Biochemist: The target is a putative metal-dependent hydrolase of the beta-lactamase superfamily, from Geodermatophilaceae.

Its sequence, possibly a single domain, is: MKLTVIGCCGSGPGPESPASCYLVEHDGFRLVLDLGNGSFGALQGLIDPGSVDAVFLSHLHADHCLDVAPFVVWHRYSGRARGPLVPLYAPVGAERRLALAYDLDGDGLTDVFDFVPVGPGAFRLGTFDVELARTAHPVETYAIRLTAGGRSLVYTGDTGPSDRVIELARGADVLLAEAAHPDNVPDQPPALHLTGRQAGQHAAAAGVARLLLTHVPAWVDHIGQLFAASSVFSETELVRPGGVYEI

The starting minibinder, 94 residues long, is: SGVLDRLTRQFAITADDLSEGGSPAERLRRQYKKEFRIALWIVKMYSSDGYPILTNQAKSLLRSWKAAAEASGLESDFKKELIKGIELVFDYLN

In silico complex, binder last:
Amino acid sequence: MKLTVIGCCGSGPGPESPASCYLVEHDGFRLVLDLGNGSFGALQGLIDPGSVDAVFLSHLHADHCLDVAPFVVWHRYSGRARGPLVPLYAPVGAERRLALAYDLDGDGLTDVFDFVPVGPGAFRLGTFDVELARTAHPVETYAIRLTAGGRSLVYTGDTGPSDRVIELARGADVLLAEAAHPDNVPDQPPALHLTGRQAGQHAAAAGVARLLLTHVPAWVDHIGQLFAASSVFSETELVRPGGVYEI
Amino acid sequence: SGVLDRLTRQFAITADDLSEGGSPAERLRRQYKKEFRIALWIVKMYSSDGYPILTNQAKSLLRSWKAAAEASGLESDFKKELIKGIELVFDYLN
């Protein structure tokens, strides 16, 4: 299983990275996790977008889904789309909400995407066994566990501290966790984001082999978040745009 | 680099550093040694690839940590060794 970080900036794009977008590959199957602002441009620099087998959206905040629009334009007009529809797994109501955001009718994107509404539970997606758990976030948000070839990856999406996320991540080879709340700011909302320390605490409690920190906003001290997480969980790295991680 | 590799060896984690007991001063020394090892690893991994934003953040971390070490109750010989190590990392980053 291979993880490629296409975009890792939290809350929006930054000077060095697009917003959230991750490519997960196993046995020729290409799954995209989130399509945040600027991520489709970066994705095109790494792969042919026609080779994407499925998209998963953790939730419908702009920094996780806004580049659905340029994906649609490319699919319709590039002459390079490989099939009629791309499966898109997302929270209930994504089809209508994404279409209306672009001033289209509620089914206005169904010529590009086969929308599959998701909830907590397990299903098969290509070569992956998938499990979803609801996170601690103000909008419907899912963390995703991907298992293939005896290896496992958990992507948190956006979450505050959450026992459901810890349970989903139990014994995983890699935890890709958000760390958007600066460790040096008190009184953080409990159902929004993790600090770097809290991401480390989640990794330790879940007993994962490695922690990859992501979703750090451009205005937050990235090294500070990494240091805080590393102090409580030693197998911690900060992801970089274009970074490739073997799982 | 040679400097970071030398400092990594100079501050190598020993069996004593993994001990849970000891005086408050011994525990404080172990804490600062482990944290400096984390800082050295961060600098090695995130400053050598031309990341100016992360490099500036690593400098800021080291400045704050040097000030904390100077103000600490660390034993005098270890404190001097640690401060000199931090200064060598600053020279490497500049």

Where does it sit?

Structural biologist: Against a target helix bearing I223, L226 and F227, beside a strand carrying L238 and loops carrying E16 and R240. The binder's second and third helices cover this site. All structures and changes in binding here are computed, not measured.

Biochemist: With W41K, how does the binder compare with the start?

Structural biologist: It is predicted to bind better and becomes the template, the design we build on. In binder helix 2, tryptophan lies against the target's L226 and E237. Lysine instead hydrogen-bonds to the target backbone at S234 and T236, while binder I38 gains contact with target S231, and binder M45 with target E237. A flexible donor seems to suit this exposed backbone.

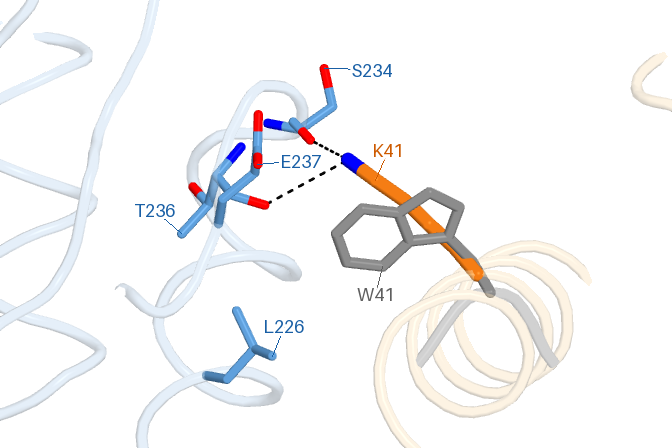
W41K, with the old side chain gray, the new one orange, and target residues L226, S234, T236 and E237 blue. Only one of the repeated predictions is pictured each time, with dashes for its possible hydrogen bonds; the text goes by what most predictions agree on, which may be fewer bonds.

Biochemist: Is L54Q an upgrade over that template?

Structural biologist: No, it's a large predicted downgrade, so leucine stays. From binder helix 3, leucine touches the target's H222, I223, L238 and R240. Glutamine keeps only I223 and adds a hydrogen bond to target E16, apparently poor compensation for the lost nonpolar packing.

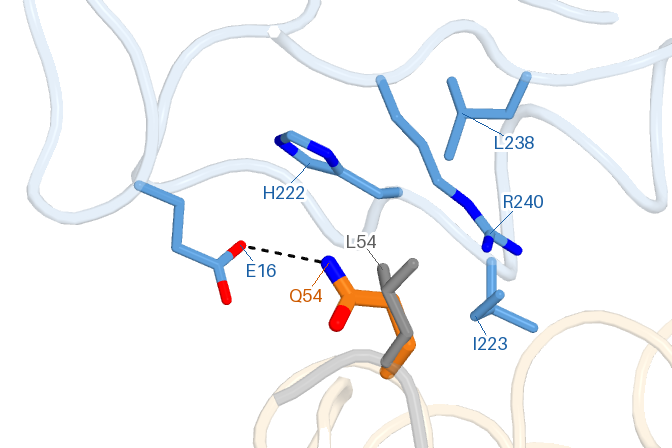
L54Q beside target E16, H222, I223, L238 and R240.

Biochemist: What does Q57N do to the strength of the complex?

Structural biologist: It weakens it greatly in the prediction, and is dropped. Glutamine, in binder helix 3, hydrogen-bonds to the target backbone at H222 and I223. Asparagine is a carbon shorter and loses the I223 bond, probably for lack of reach. Binder L54 and L61 lose some packing too.

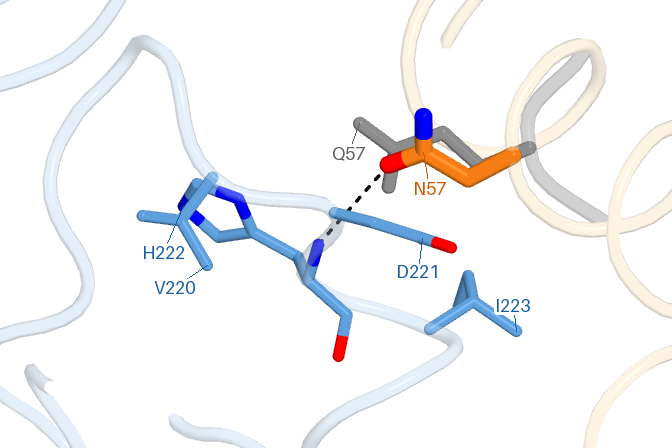
Q57N beside target D221, H222 and I223.

Biochemist: Does the Y46T mutant outperform the template?

Structural biologist: No, it is predicted to underperform badly, so we keep tyrosine. From binder helix 2, it rests on target L226 and L238 and hydrogen-bonds to the L238 backbone. Threonine touches only target I223. It too has a hydroxyl, but presumably cannot deliver it to the strand.

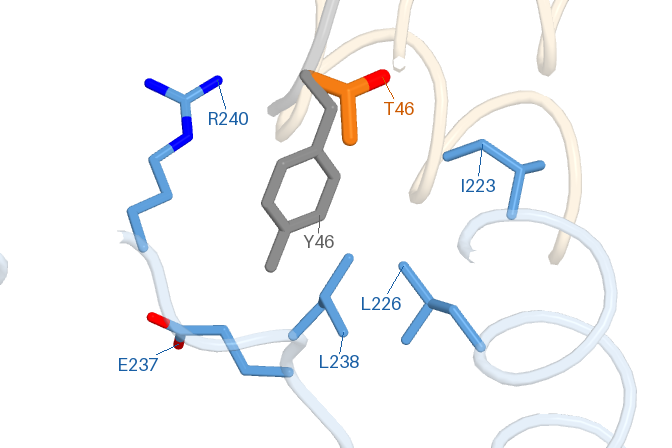
Y46T beside target I223, L226 and L238.

Biochemist: Would Y51S make it bind any differently?

Structural biologist: Yes, more strongly by prediction, and this mutant becomes the template. Tyrosine in the binder's loop leans on target R240. Serine hydrogen-bonds to target E16 instead, and binder D49 gains a salt bridge with R240. Removing the ring may let those charges pair, outweighing binder L54's lost contact with target L238.

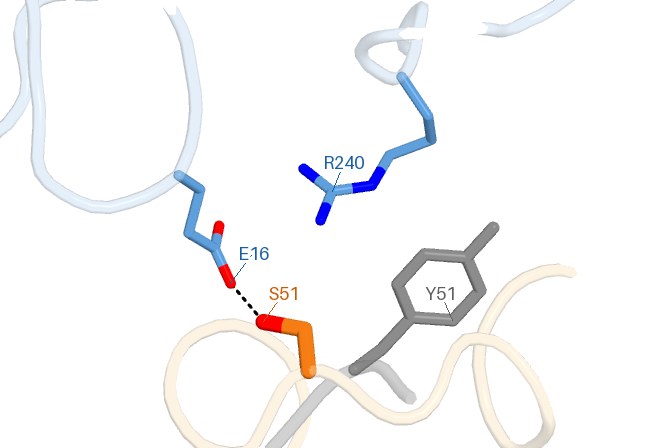
Y51S beside target E16 and R240.

Biochemist: How does L54W compare with the new template?

Structural biologist: Its predicted binding is far worse, so it is set aside. Tryptophan keeps leucine's contacts and adds target L238, but binder I53 loses target E16, and binder Q57 no longer presses against target H222. The bulky ring may displace its neighbours.

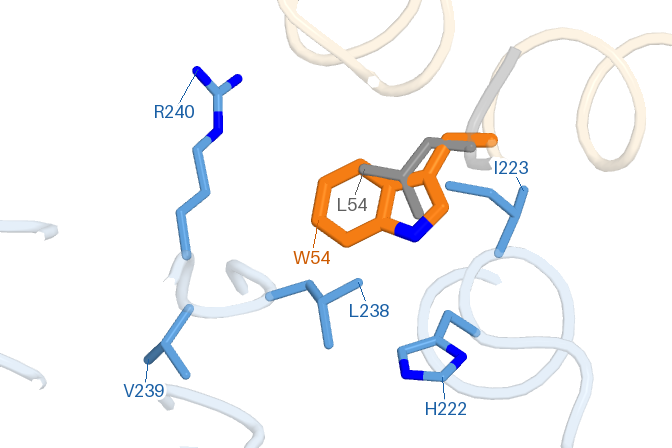
L54W beside target H222, I223, L238 and R240.

Biochemist: Is I42K an upgrade?

Structural biologist: No, it's a severe computed downgrade, and isoleucine stays. It sits in binder helix 2, against the target's I223, L226 and F227. The mutant cannot be placed reliably, so its contacts are unknown, but burying a charge in that hydrophobic patch would probably be costly.

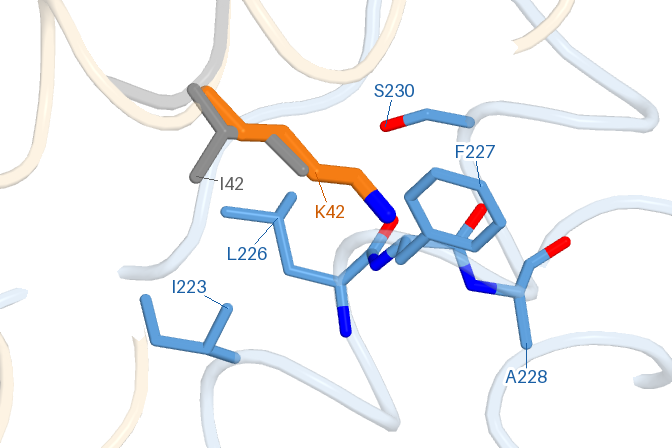
I42K, overlaid on the template's pose, beside target I223, L226 and F227.

Biochemist: What does A39S do to the complex?

Structural biologist: Nothing notable to its predicted strength, so the template stands. Alanine and serine alike only graze target F227 from binder helix 2. Binder W65 picks up contact with that ring, to no evident benefit.

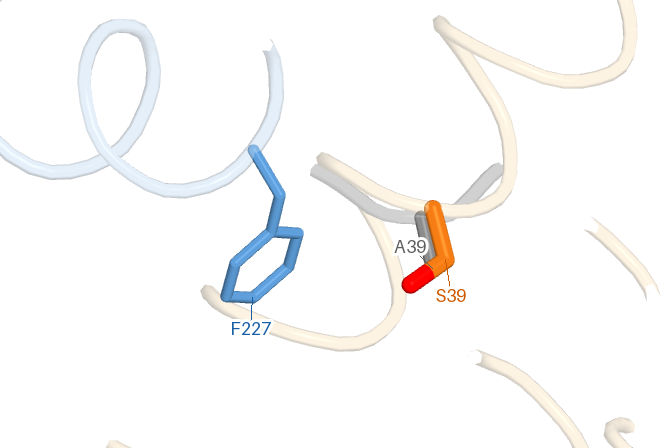
A39S beside target F227.

Biochemist: Does I42L outperform the template?

Structural biologist: No, it is expected to underperform and isn't kept. Leucine retains target L226 and F227 but loses I223, although binder W65 again reaches F227. Hydrophobicity alone seems insufficient here, with isoleucine's branching giving the closer fit.

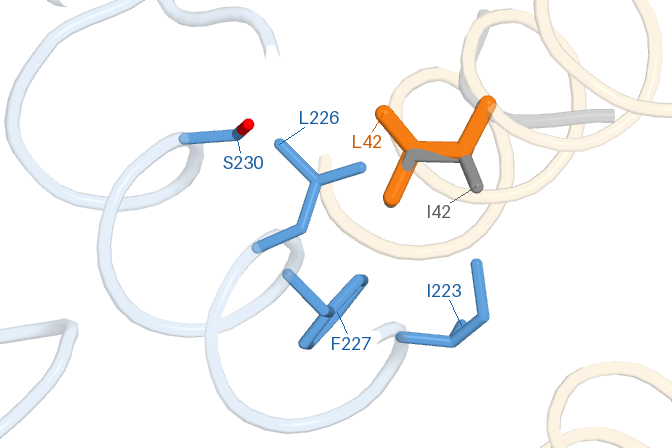
I42L beside target I223, L226 and F227.

Biochemist: Would I53T change how well it binds?

Structural biologist: Essentially not, as modelled, and we stay with isoleucine. In binder helix 3 it contacts the target's P15 and E16, whereas threonine merely brushes E16. Packing against this loop appears to contribute little.

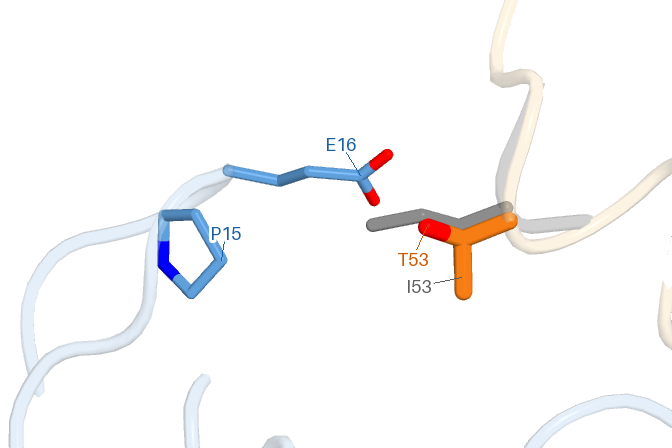
I53T beside target P15 and E16.

Biochemist: How does the binder compare after Q57M?

Structural biologist: It is predicted to bind worse, so glutamine remains. Methionine still lies against target D221, H222 and I223 but makes neither backbone hydrogen bond, and binder L54 loses H222. Together with asparagine, this suggests that both length and a polar tip matter.

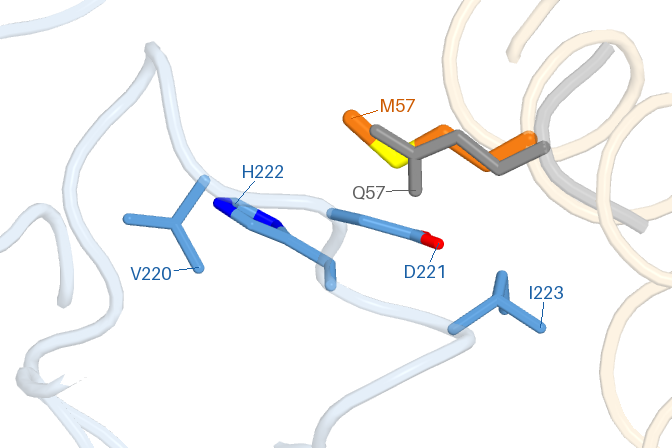
Q57M beside target D221, H222 and I223.

Biochemist: Is A39G an upgrade?

Structural biologist: No, it's a predicted sideways move, and alanine stays. Glycine likewise scarcely meets target F227, while binder W65 gains contact there. This position seems indifferent among the small residues tried.

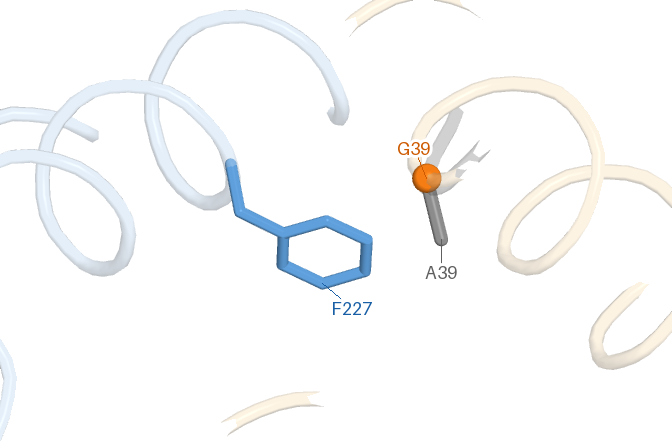
A39G beside target F227.

Biochemist: What does W65Q do to the strength of the complex?

Structural biologist: It strengthens it in the prediction and joins the template. Tryptophan, in binder helix 3, has no consistent target contact, and glutamine only skims target F227, so their own contacts don't explain the gain. Binder K34 now meets target S231, hinting at an indirect effect.

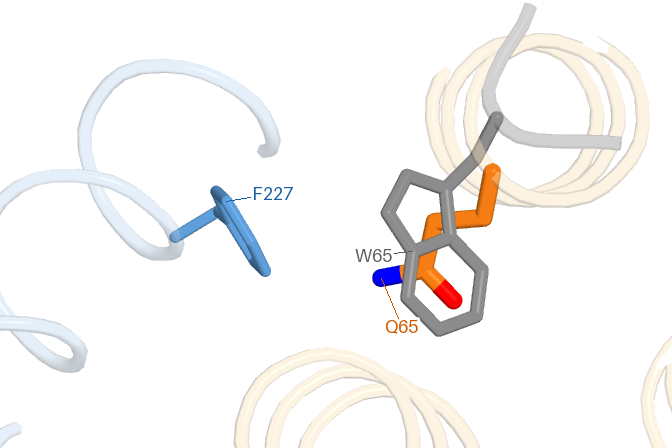
W65Q beside target F227.

Biochemist: Does E35K outperform that template?

Structural biologist: No, they are predicted to perform alike, so glutamate stays. Either side chain lies against target F227 from binder helix 2, though binder K34 loses target S231 in the mutant. The contact with the ring probably depends on the carbon chain more than the charge.

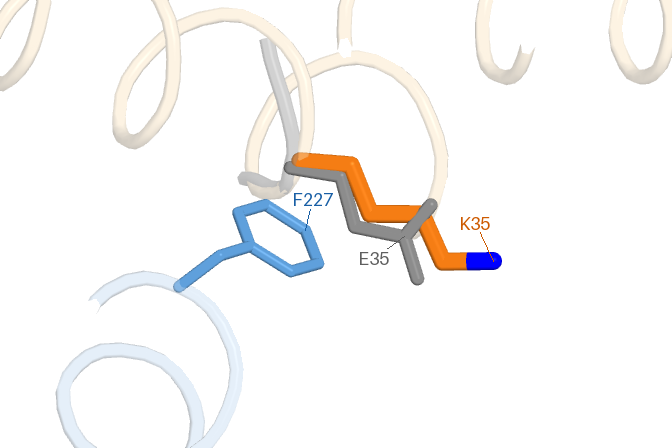
E35K beside target F227.

Biochemist: Would L54R make it bind any differently?

Structural biologist: Yes, far more weakly by prediction, so leucine is retained. Arginine keeps target I223 but loses R240, possibly through charge repulsion. Binder Y46 also loses its packing with target L238, and binder I53 with target E16. Like glutamine and tryptophan, it seems ill suited to a space that fits a modest nonpolar side chain.

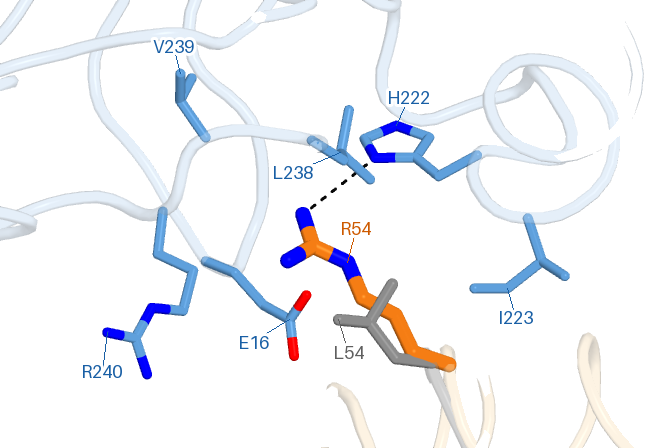
L54R beside target E16, I223, L238 and R240.

Biochemist: Which design comes out best overall?

Structural biologist: The one with the substitutions W41K, Y51S and W65Q. It is predicted to bind far better than the start, with a confidently modelled interface.

Its sequence is: SGVLDRLTRQFAITADDLSEGGSPAERLRRQYKKEFRIALKIVKMYSSDGSPILTNQAKSLLRSQKAAAEASGLESDFKKELIKGIELVFDYLN

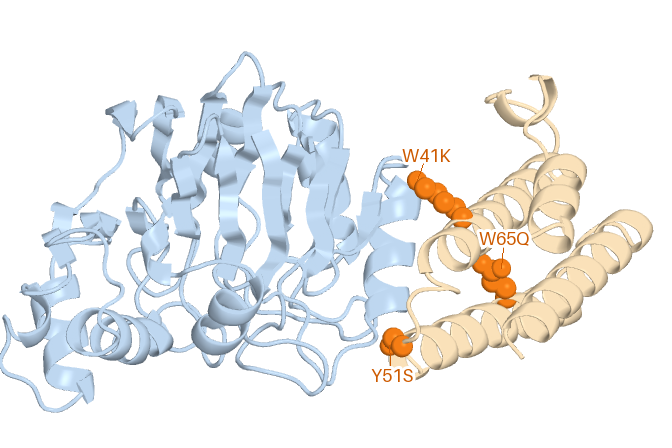
The whole final complex, with the target pale blue, the binder pale orange, and side chains that differ from the start as orange spheres.

Biochemist: So what does this target want from a binder?

Structural biologist: The predictions favor a closely fitted hydrophobic centre, with binder I42 over target I223, L226 and F227, and binder L54 against I223. Binder L61 shares that patch but is untested. They also favor side chains long enough to hydrogen-bond to the target's backbone: binder Y46 to L238, and binder Q57 to H222 and I223.

Around the edge, they prefer polar residues to the starting aromatics: binder K41 for the target backbone at S234, binder S51 for target E16, and binder Q65, with binder D49 pairing with target R240. Binder positions 35, 39 and 53 tolerate the substitutions tried. The predictions argue against charge or altered branching at 42, polar or bulky residues at 54, shortening 46 or 57, and giving up the amide at 57.